# Editing a minibinder for a peptidase M23 domain

A glutamate sits on one of the target's strands, an acidic spot in a site that also holds histidines, arginines, a lysine and several nonpolar side chains. The target is a peptidase M23 domain-containing protein, possibly just one domain of it, and the binder is a 63-residue helical minibinder. All structures and binding effects described here are computed predictions, not laboratory results.

Target sequence: MRGQRYGALLSGLLLMAAATAARATPTPPTPADPAPPAPLPAPAIARTWPVGTRPAVVRAWEPPATTYARGHRGVDLAAPAGAPVRAVAAGRVSFAGRVAGKGVVSVELTGTGEPPLRTTYEPVRPTVTKDEEVTPGQVIGEVEPTGSHCTVTCVHWGLLRGGTYLDPLSLLPPWLLRRAPSRLLPVLGVPLP

Starting binder: QEEEEEEEEEEMDKRIIKIMKKEKKKFKTPEDFFKYIYENHPELLFFSDETLDDIFDEIMKER

Modelled complex:
Amino acid sequence: MRGQRYGALLSGLLLMAAATAARATPTPPTPADPAPPAPLPAPAIARTWPVGTRPAVVRAWEPPATTYARGHRGVDLAAPAGAPVRAVAAGRVSFAGRVAGKGVVSVELTGTGEPPLRTTYEPVRPTVTKDEEVTPGQVIGEVEPTGSHCTVTCVHWGLLRGGTYLDPLSLLPPWLLRRAPSRLLPVLGVPLP
Amino acid sequence: QEEEEEEEEEEMDKRIIKIMKKEKKKFKTPEDFFKYIYENHPELLFFSDETLDDIFDEIMKER
Repeated sequence: MRGQRYGALLSGLLLMAAATAARATPTPPTPADPAPPAPLPAPAIARTWPVGTRPAVVRAWEPPATTYARGHRGVDLAAPAGAPVRAVAAGRVSFAGRVAGKGVVSVELTGTGEPPLRTTYEPVRPTVTKDEEVTPGQVIGEVEPTGSHCTVTCVHWGLLRGGTYLDPLSLLPPWLLRRAPSRLLPVLGVPLP
Repeated sequence: QEEEEEEEEEEMDKRIIKIMKKEKKKFKTPEDFFKYIYENHPELLFFSDETLDDIFDEIMKER
């Protein structure tokens, strides 16, 4: 009973697999691991937020330490399930479908250079199809009740130029980044909704 | 025609998984997967990290 099954199975398999797998791959930052590419300029062409009027940014852009490392390659915006998701600028739908159990919409933005900018929204049930032209503010889908990676329902909003991820807040001109327009701007120091 | 487009888009998940299963010997971690996609399939780079992780998990689960 003793020395035959326990010794061979436990010591040989468990120790070597655990030790080597955990240490070998992601730890060493090597010179071969490229730094994230310098961000390309993104013009501030958005005419609207993709959801709501002043959505809370529940998780900000967190560029990866290296191109292949983890980070947050976009922003997460609080949004209730069923809320409309809108194209932030003019473009053409480059993807509208389901991936890994969630809906995804991607839009290639018009007149944004070579390669063009692309925006991505997930989890979003598409209401548009690939190759459809969209205008700013046009509804392109609805926030799905499941599949968001936040503790509250949220939409991940991504921005790319070619294969390089960018901060999607860069698309927003200053007047969209401010709080809602003030109704009492003439009243000193008291903004309105 | 539209149903075929929806099936094609619904099958994007299947196409990604099928391609990556043939190549999964080239990557063992999510970082290797990201690198492979970055270098060889940049047209697939529009998903969040979390969705790419979900795709990776589907690939490794299916073996």

At the outset, a binder loop spanning Leu45 to Ser48 lies across the target's strands and hydrogen-bonds to that glutamate, Glu122. Binder helices on either side meet the surrounding target loops. Each round edits the working design, the best so far, and is compared with it.

## E9V + F34Y + D49Q

Binder Glu9 grazes target Lys130, Phe34 rests on target Tyr68 and Arg73, and Asp49 forms a salt bridge with that arginine. What follows from removing both charges and adding a hydroxyl to the ring?

The predicted effect is about neutral, so the starting design stays. Tyr34 hydrogen-bonds to target Arg70, and Gln49 to Arg73 and the Gly71 backbone, perhaps offsetting the lost salt bridge. Val9 hardly reaches the target.

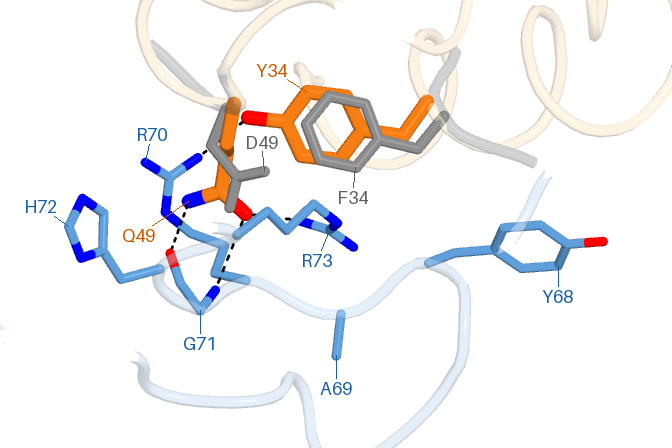
D49Q and F34Y near target Tyr68, Arg70 and Arg73, with old side chains gray, new ones orange and target residues blue. Throughout, dashed lines are the polar contacts of just the one model drawn; the discussion ignores those that don't recur across predictions.

## E5Y + L45I + F46V

Binder Glu5 has no stable contact. Leu45 touches target Tyr165 and bonds through its backbone to Arg118, while Phe46 lies on target Phe95, Val104 and Ser106. How do these replacements fare?

The modelled interaction gets weaker. Val46 keeps a backbone bond to target Thr120 but loses the ring's packing, and Ile45 loses the Arg118 bond. Tyr5 stays unengaged. Poorer coverage of the strands is a likely cause.

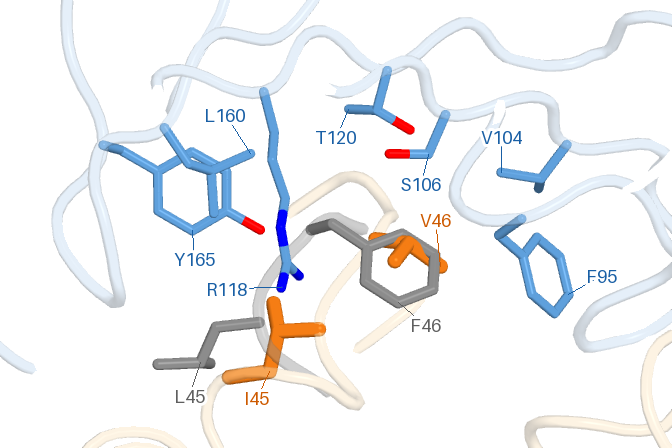
F46V and L45I beside target Phe95, Val104, Ser106 and Tyr165.

## E31W + T51Y

Binder Glu31 skims target Tyr68 and Ala69, and Thr51 hydrogen-bonds to target Lys102 and Glu122. What do aromatic rings do here?

The variant is a poorer predicted binder. Its placement is too uncertain to read contacts from. Tyrosine may be too long to reproduce threonine's bonds, though Trp31 could also be responsible.

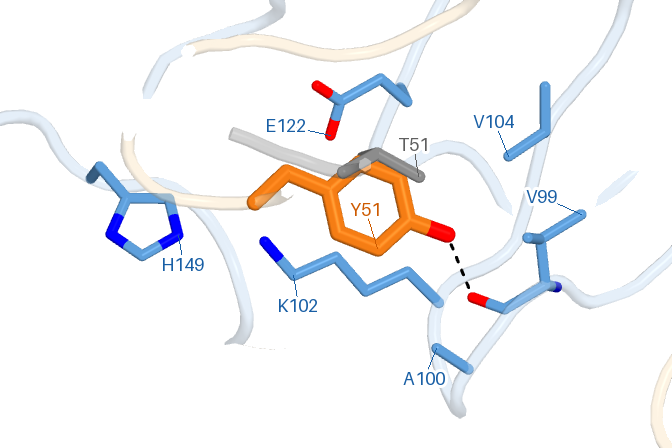
T51Y near target Lys102 and Glu122.

## T29V + D32S

Neither Thr29, in a binder loop, nor Asp32, in the third helix, stays in touch with the target. Does editing them matter?

The pair is expected to hurt. The new residues also stay clear of the target, so contacts offer no explanation. One possibility is a less stable start to the helix.

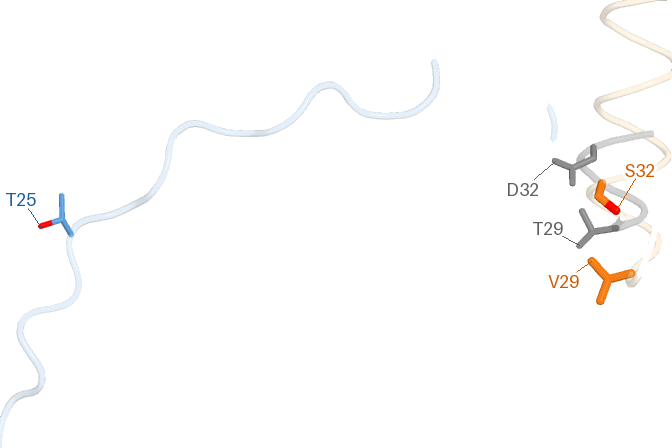
T29V and D32S, shown with target Thr25.

## E39R + F46L

Binder Glu39 hydrogen-bonds to target Tyr68, and Phe46 covers target Phe95, Val104 and Ser106. What comes of a charge reversal together with a leucine?

Predicted binding is little changed, and the working design stands. Arg39 both bonds to and leans on Tyr68. Leu46 still reaches Phe95, which valine did not, and that may be enough.

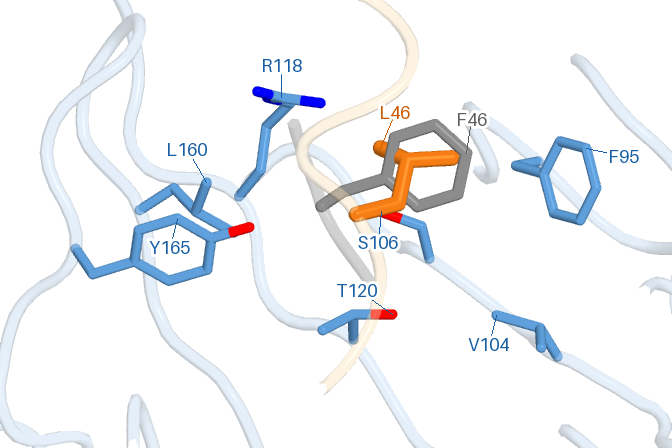
F46L beside target Phe95, Val104 and Ser106.

## Y38V + D53Y

Binder Tyr38 sits against target Thr67 and Tyr68, while Asp53 pairs with target Arg70. What if one site loses a tyrosine and the other gains one?

The modelled interaction holds level, and neither edit is kept. Val38 retains only Tyr68. Tyr53 lies along Arg70 and bonds to its backbone, plausibly standing in for the salt bridge.

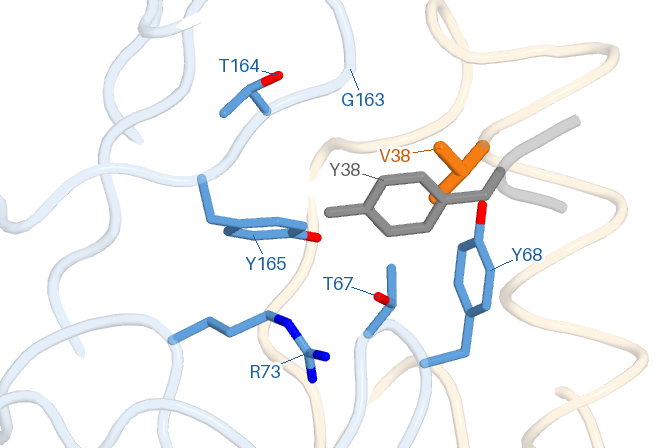
Y38V near target Thr67 and Tyr68.

## F34M + E43K

Binder Phe34 contacts target Tyr68 and Arg73, and loop residue Glu43 just brushes target Arg118. How do methionine and lysine compare?

The predicted effect is positive, and both edits enter the working design. Met34 keeps the same partners, Lys43 remains marginal, and binder Asp49 gains a bond to the Arg73 backbone. Flexible methionine may let the neighbouring helix settle, but neither edit is tested alone.

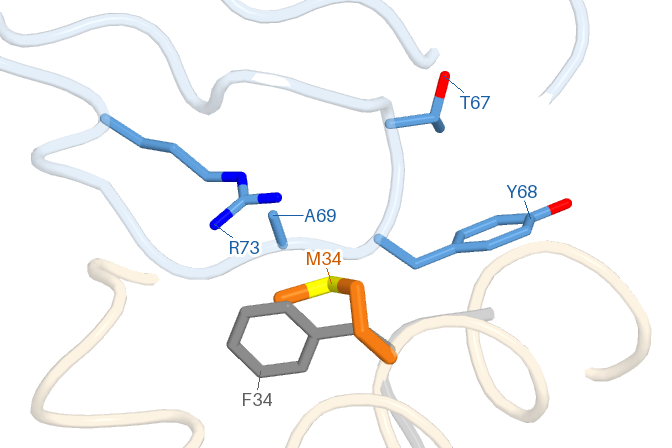
F34M beside target Tyr68 and Arg73.

## M12E + E31A

In the working design, binder Met12 has no lasting target contact and Glu31 rests on target Ala69. What happens when one gains a charge and the other loses it?

The predicted effect is negligible, and the edits are dropped. Glu12 finds no partner and Ala31 only grazes target Tyr68, suggesting that neither original side chain contributes much here.

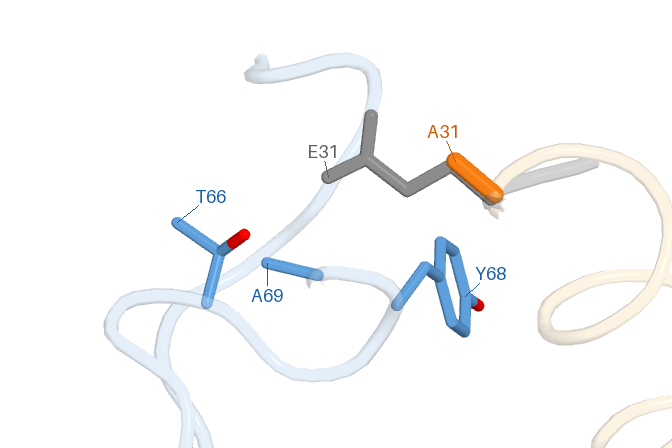
E31A near target Tyr68 and Ala69.

## E31I + K35L + E50Y

Binder Glu31, Lys35 and Glu50 lie against target Ala69, Tyr68 and His149, respectively. What is the result of making all three more hydrophobic?

The modelled interaction gets far weaker. No reliable bound arrangement emerges, so the loss cannot be traced to a particular contact or edit.

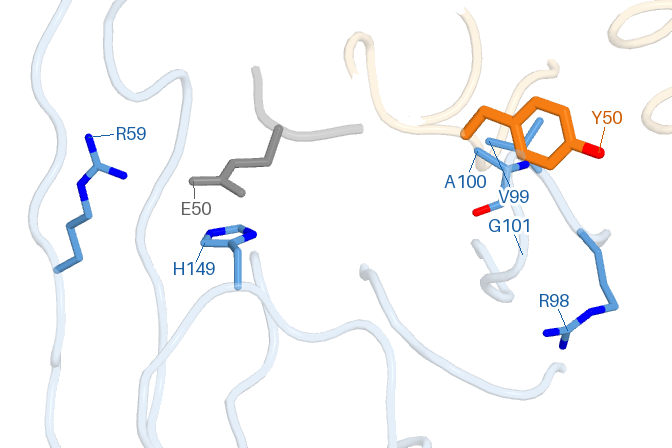
E50Y near target Arg59 and His149, with the variant laid onto the earlier design's pose.

## D13G + D49E + E50D

Binder Asp13 touches target Arg98 and Val99. Asp49 engages target Gly71 and Arg73, and Glu50 rests on His149. What does a glycine plus an exchange of acid lengths do?

This is a better predicted binder and becomes the working design. Gly13 bonds backbone to backbone with Arg98. Glu49 keeps the Arg73 salt bridge and adds a bond to the target's His72 backbone, while Asp50 pairs with target Arg59 despite approaching the like-charged Asp76. The new lengths seem to suit these loops, although the three edits share the credit.

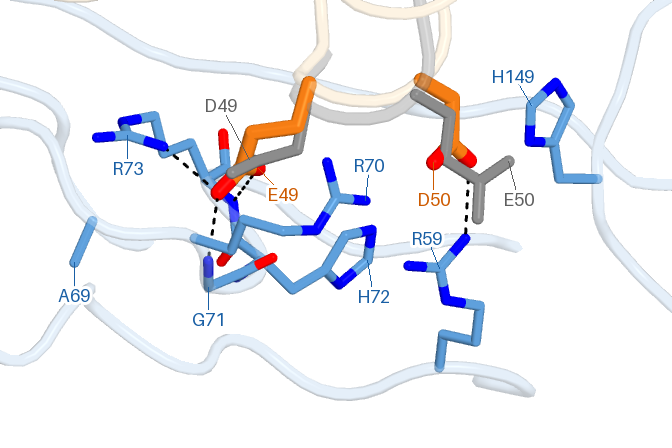
D49E and E50D among target Arg59, Gly71, His72, Arg73 and His149.

## E5I + D50F

Binder Glu5 barely reaches target Thr129, while Asp50 meets target Arg59 and His149. How do two nonpolar replacements perform?

Predicted binding stays about the same, so the working design is unchanged. Ile5 makes no stable contact. Phe50 spreads over target Arg59, Arg70 and His149, and that packing may compensate for the missing salt bridge.

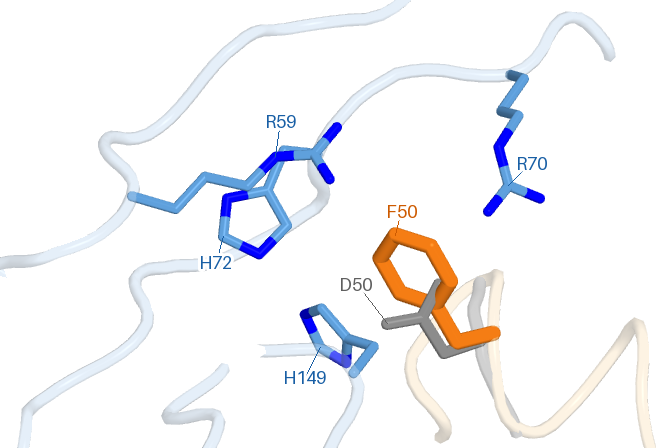
D50F beside target Arg59, Arg70 and His149.

## F47I + D50S

Binder Phe47 covers target Phe95, Val99 and Val104, and Asp50 pairs with target Arg59. What do smaller side chains bring?

The predicted effect is negative. Of those three nonpolar partners, Ile47 keeps only Val99. Ser50 bonds to target His149 but leaves Arg59. Either loss could account for the result.

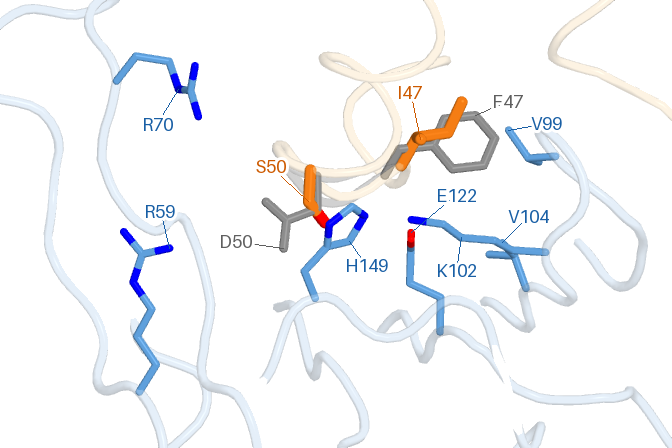
F47I and D50S near target Arg59, Val99, Val104 and His149.

## E31M + L45E + D50N

Binder Glu31 touches target Tyr68, Leu45 contacts Gly163 and Tyr165, and Asp50 pairs with Arg59. What follows from removing two acids and introducing another in the loop?

The variant is a much poorer predicted binder. Met31 takes up target Tyr68 and Arg73 as binder Met34 loses them. Glu45 bonds through its backbone to target Arg118 but gives up leucine's contacts, and Asn50 touches His149 and His156 without the salt bridge. The damage may be spread across all three sites.

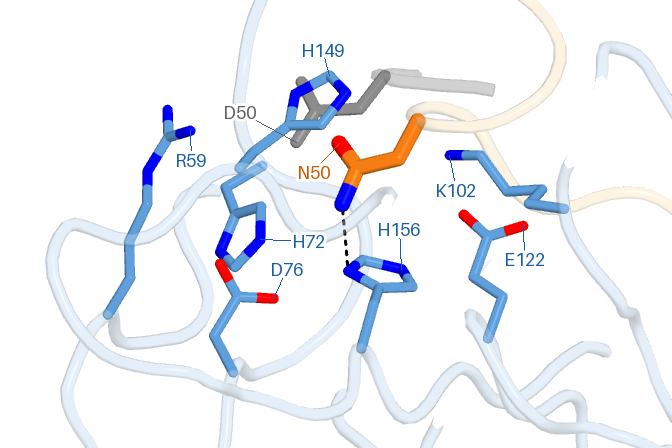
D50N near target Arg59, His149 and His156.

## E5L + D50Q + T51K

Binder Glu5 skims target Thr129, Asp50 pairs with Arg59, and Thr51 links target Lys102 and Glu122. How do leucine, glutamine and lysine fare?

Together they are expected to hurt badly. Leu5 remains peripheral, and Gln50 keeps only target His149. Lys51 bonds to the backbone of target Val99 and Lys102 but loses the hydrogen bond to Glu122. As with tyrosine, a long side chain may fit position 51 poorly, though the lost salt bridge could matter too.

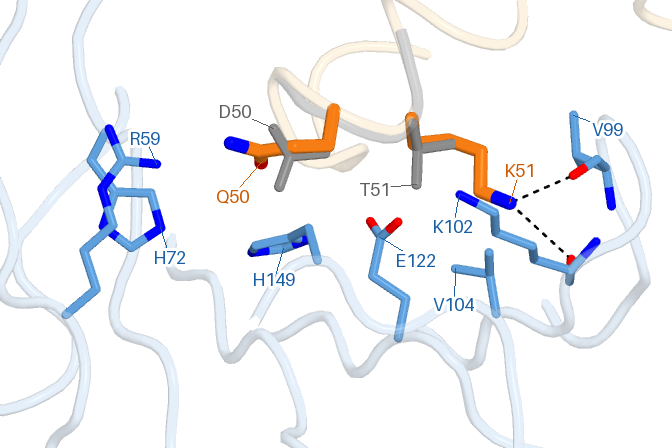
T51K and D50Q near target Arg59, Lys102, Glu122 and His149.

## E9D + E10S

Binder Glu9 touches target Gly97 and Pro126 and shares a backbone bond with Arg98, which Glu10 barely meets. What does shortening both loop residues do?

The modelled interaction gets stronger, and both edits are carried forward. Ser10 now bonds to the Arg98 backbone, replacing the links from binder positions 9 and 13. Asp9 bonds to the backbone of target Ala100 and Gly101. The short polar pair appears to align better with this edge of the site.

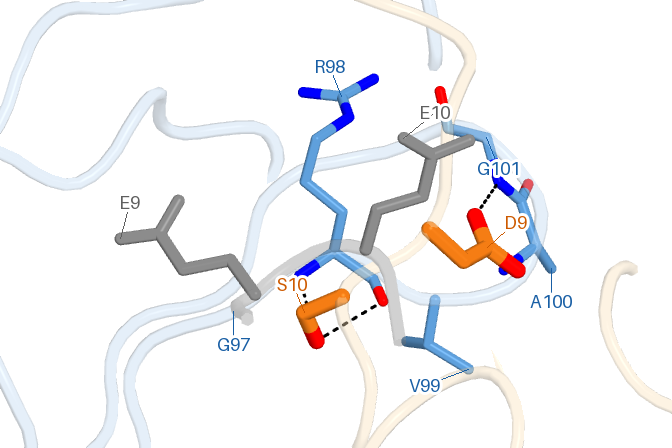
E9D and E10S along target Gly97 to Gly101, with the old binder laid onto the new pose.

## D57K + E58R

Binder Asp57 and Glu58, in the last helix, have no persistent target partners. What does reversing both charges do?

The predicted effect is close to nil, and the edits are not retained. Lys57 stays free, while Arg58 touches target Ala100 as binder Ile17 lets go of it, apparently an even trade.

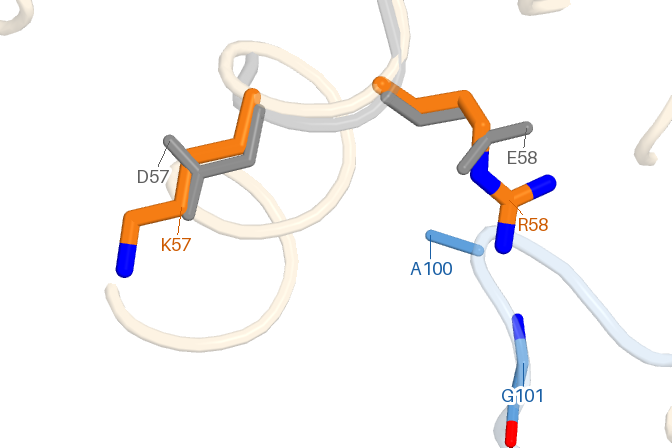
E58R and D57K, shown with target Ala100 and Gly101.

## K43E + F46I

Binder Lys43 grazes target Arg118, and Phe46 now spans target Phe95, Val104, Ser106, Arg118 and Thr120. What happens with glutamate restored and isoleucine replacing the ring?

The pair is expected to hurt. Glu43 has no stable partner, Ile46 packs only against Phe95 and Ser106, and binder Asp9 loses some of its hold. Since leucine was tolerated and valine also accompanied a decline, branching close to the backbone may suit position 46 poorly, though no round isolates this.

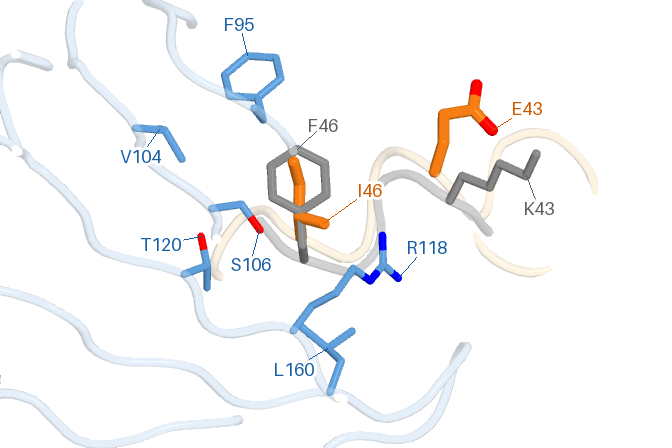
F46I and K43E near target Phe95, Ser106 and Arg118.

## E6D + G13S + E23N

Binder Glu6 and Glu23 make no stable target contact, and Gly13 lies just within reach of target Arg98 and Val99. What do these modest substitutions do?

The predicted effect is strongly negative. The edited positions look much as before, yet binder Asp9 loses its bonds to target Ala100 and Gly101. Glycine may permit a close approach that a side chain hinders, but the other edits cannot be excluded.

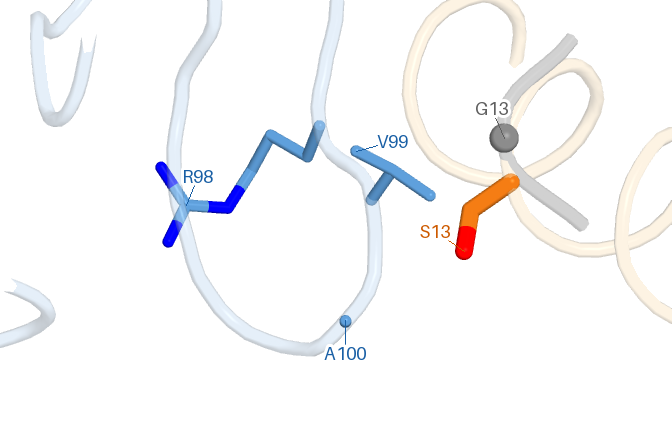
G13S beside target Arg98, Val99 and Ala100.

## What this target wants

The best design carries E9D + E10S + D13G + F34M + E43K + D49E + E50D. It is a far better predicted binder than the start, and its interface is modelled with confidence.

Final binder: QEEEEEEEDSEMGKRIIKIMKKEKKKFKTPEDFMKYIYENHPKLLFFSEDTLDDIFDEIMKER

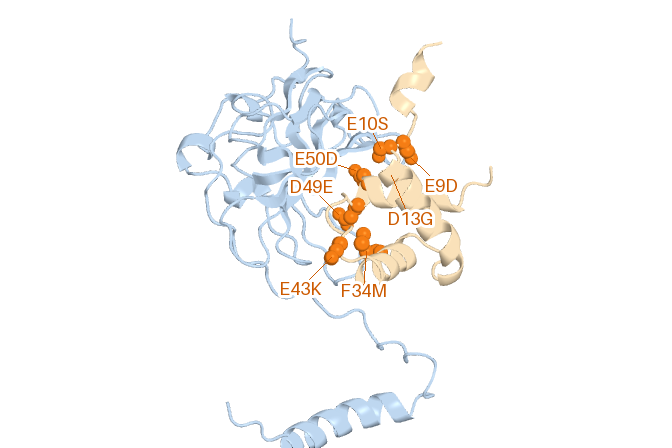
The final complex, with the target pale blue, the binder pale orange and side chains that differ from the start as orange spheres.

The predictions favor a hydrophobic binder loop over the target's strands: leucine at 45 against Tyr165, and phenylalanines at 46 and 47 covering Phe95, Val99 and Val104. Leucine is tolerated at 46. Beside them, the small hydroxyl side chains of binder Ser48 and Thr51 bond to target Glu122.

Acids suit the target's basic rim, with binder Glu49 facing Arg73, Asp50 facing Arg59, Asp53 facing Arg70 and Asp54 facing Lys102. Charge is not always essential, since rounds with Gln49, Phe50 or Tyr53 hold level while making other contacts. On the flanks, the predictions favor short polar residues at binder positions 9 and 10 and glycine at 13 along target Gly97 to Gly101, with Met34 against target Tyr68 and Arg73.

They disfavor variants with valine or isoleucine in place of the loop phenylalanines, an acid at 45, long side chains at 51, or serine, an amide or tyrosine at 50. Large nonpolar residues at 31 also appear only in declining rounds. All of these were tried alongside other edits, so each warning is provisional.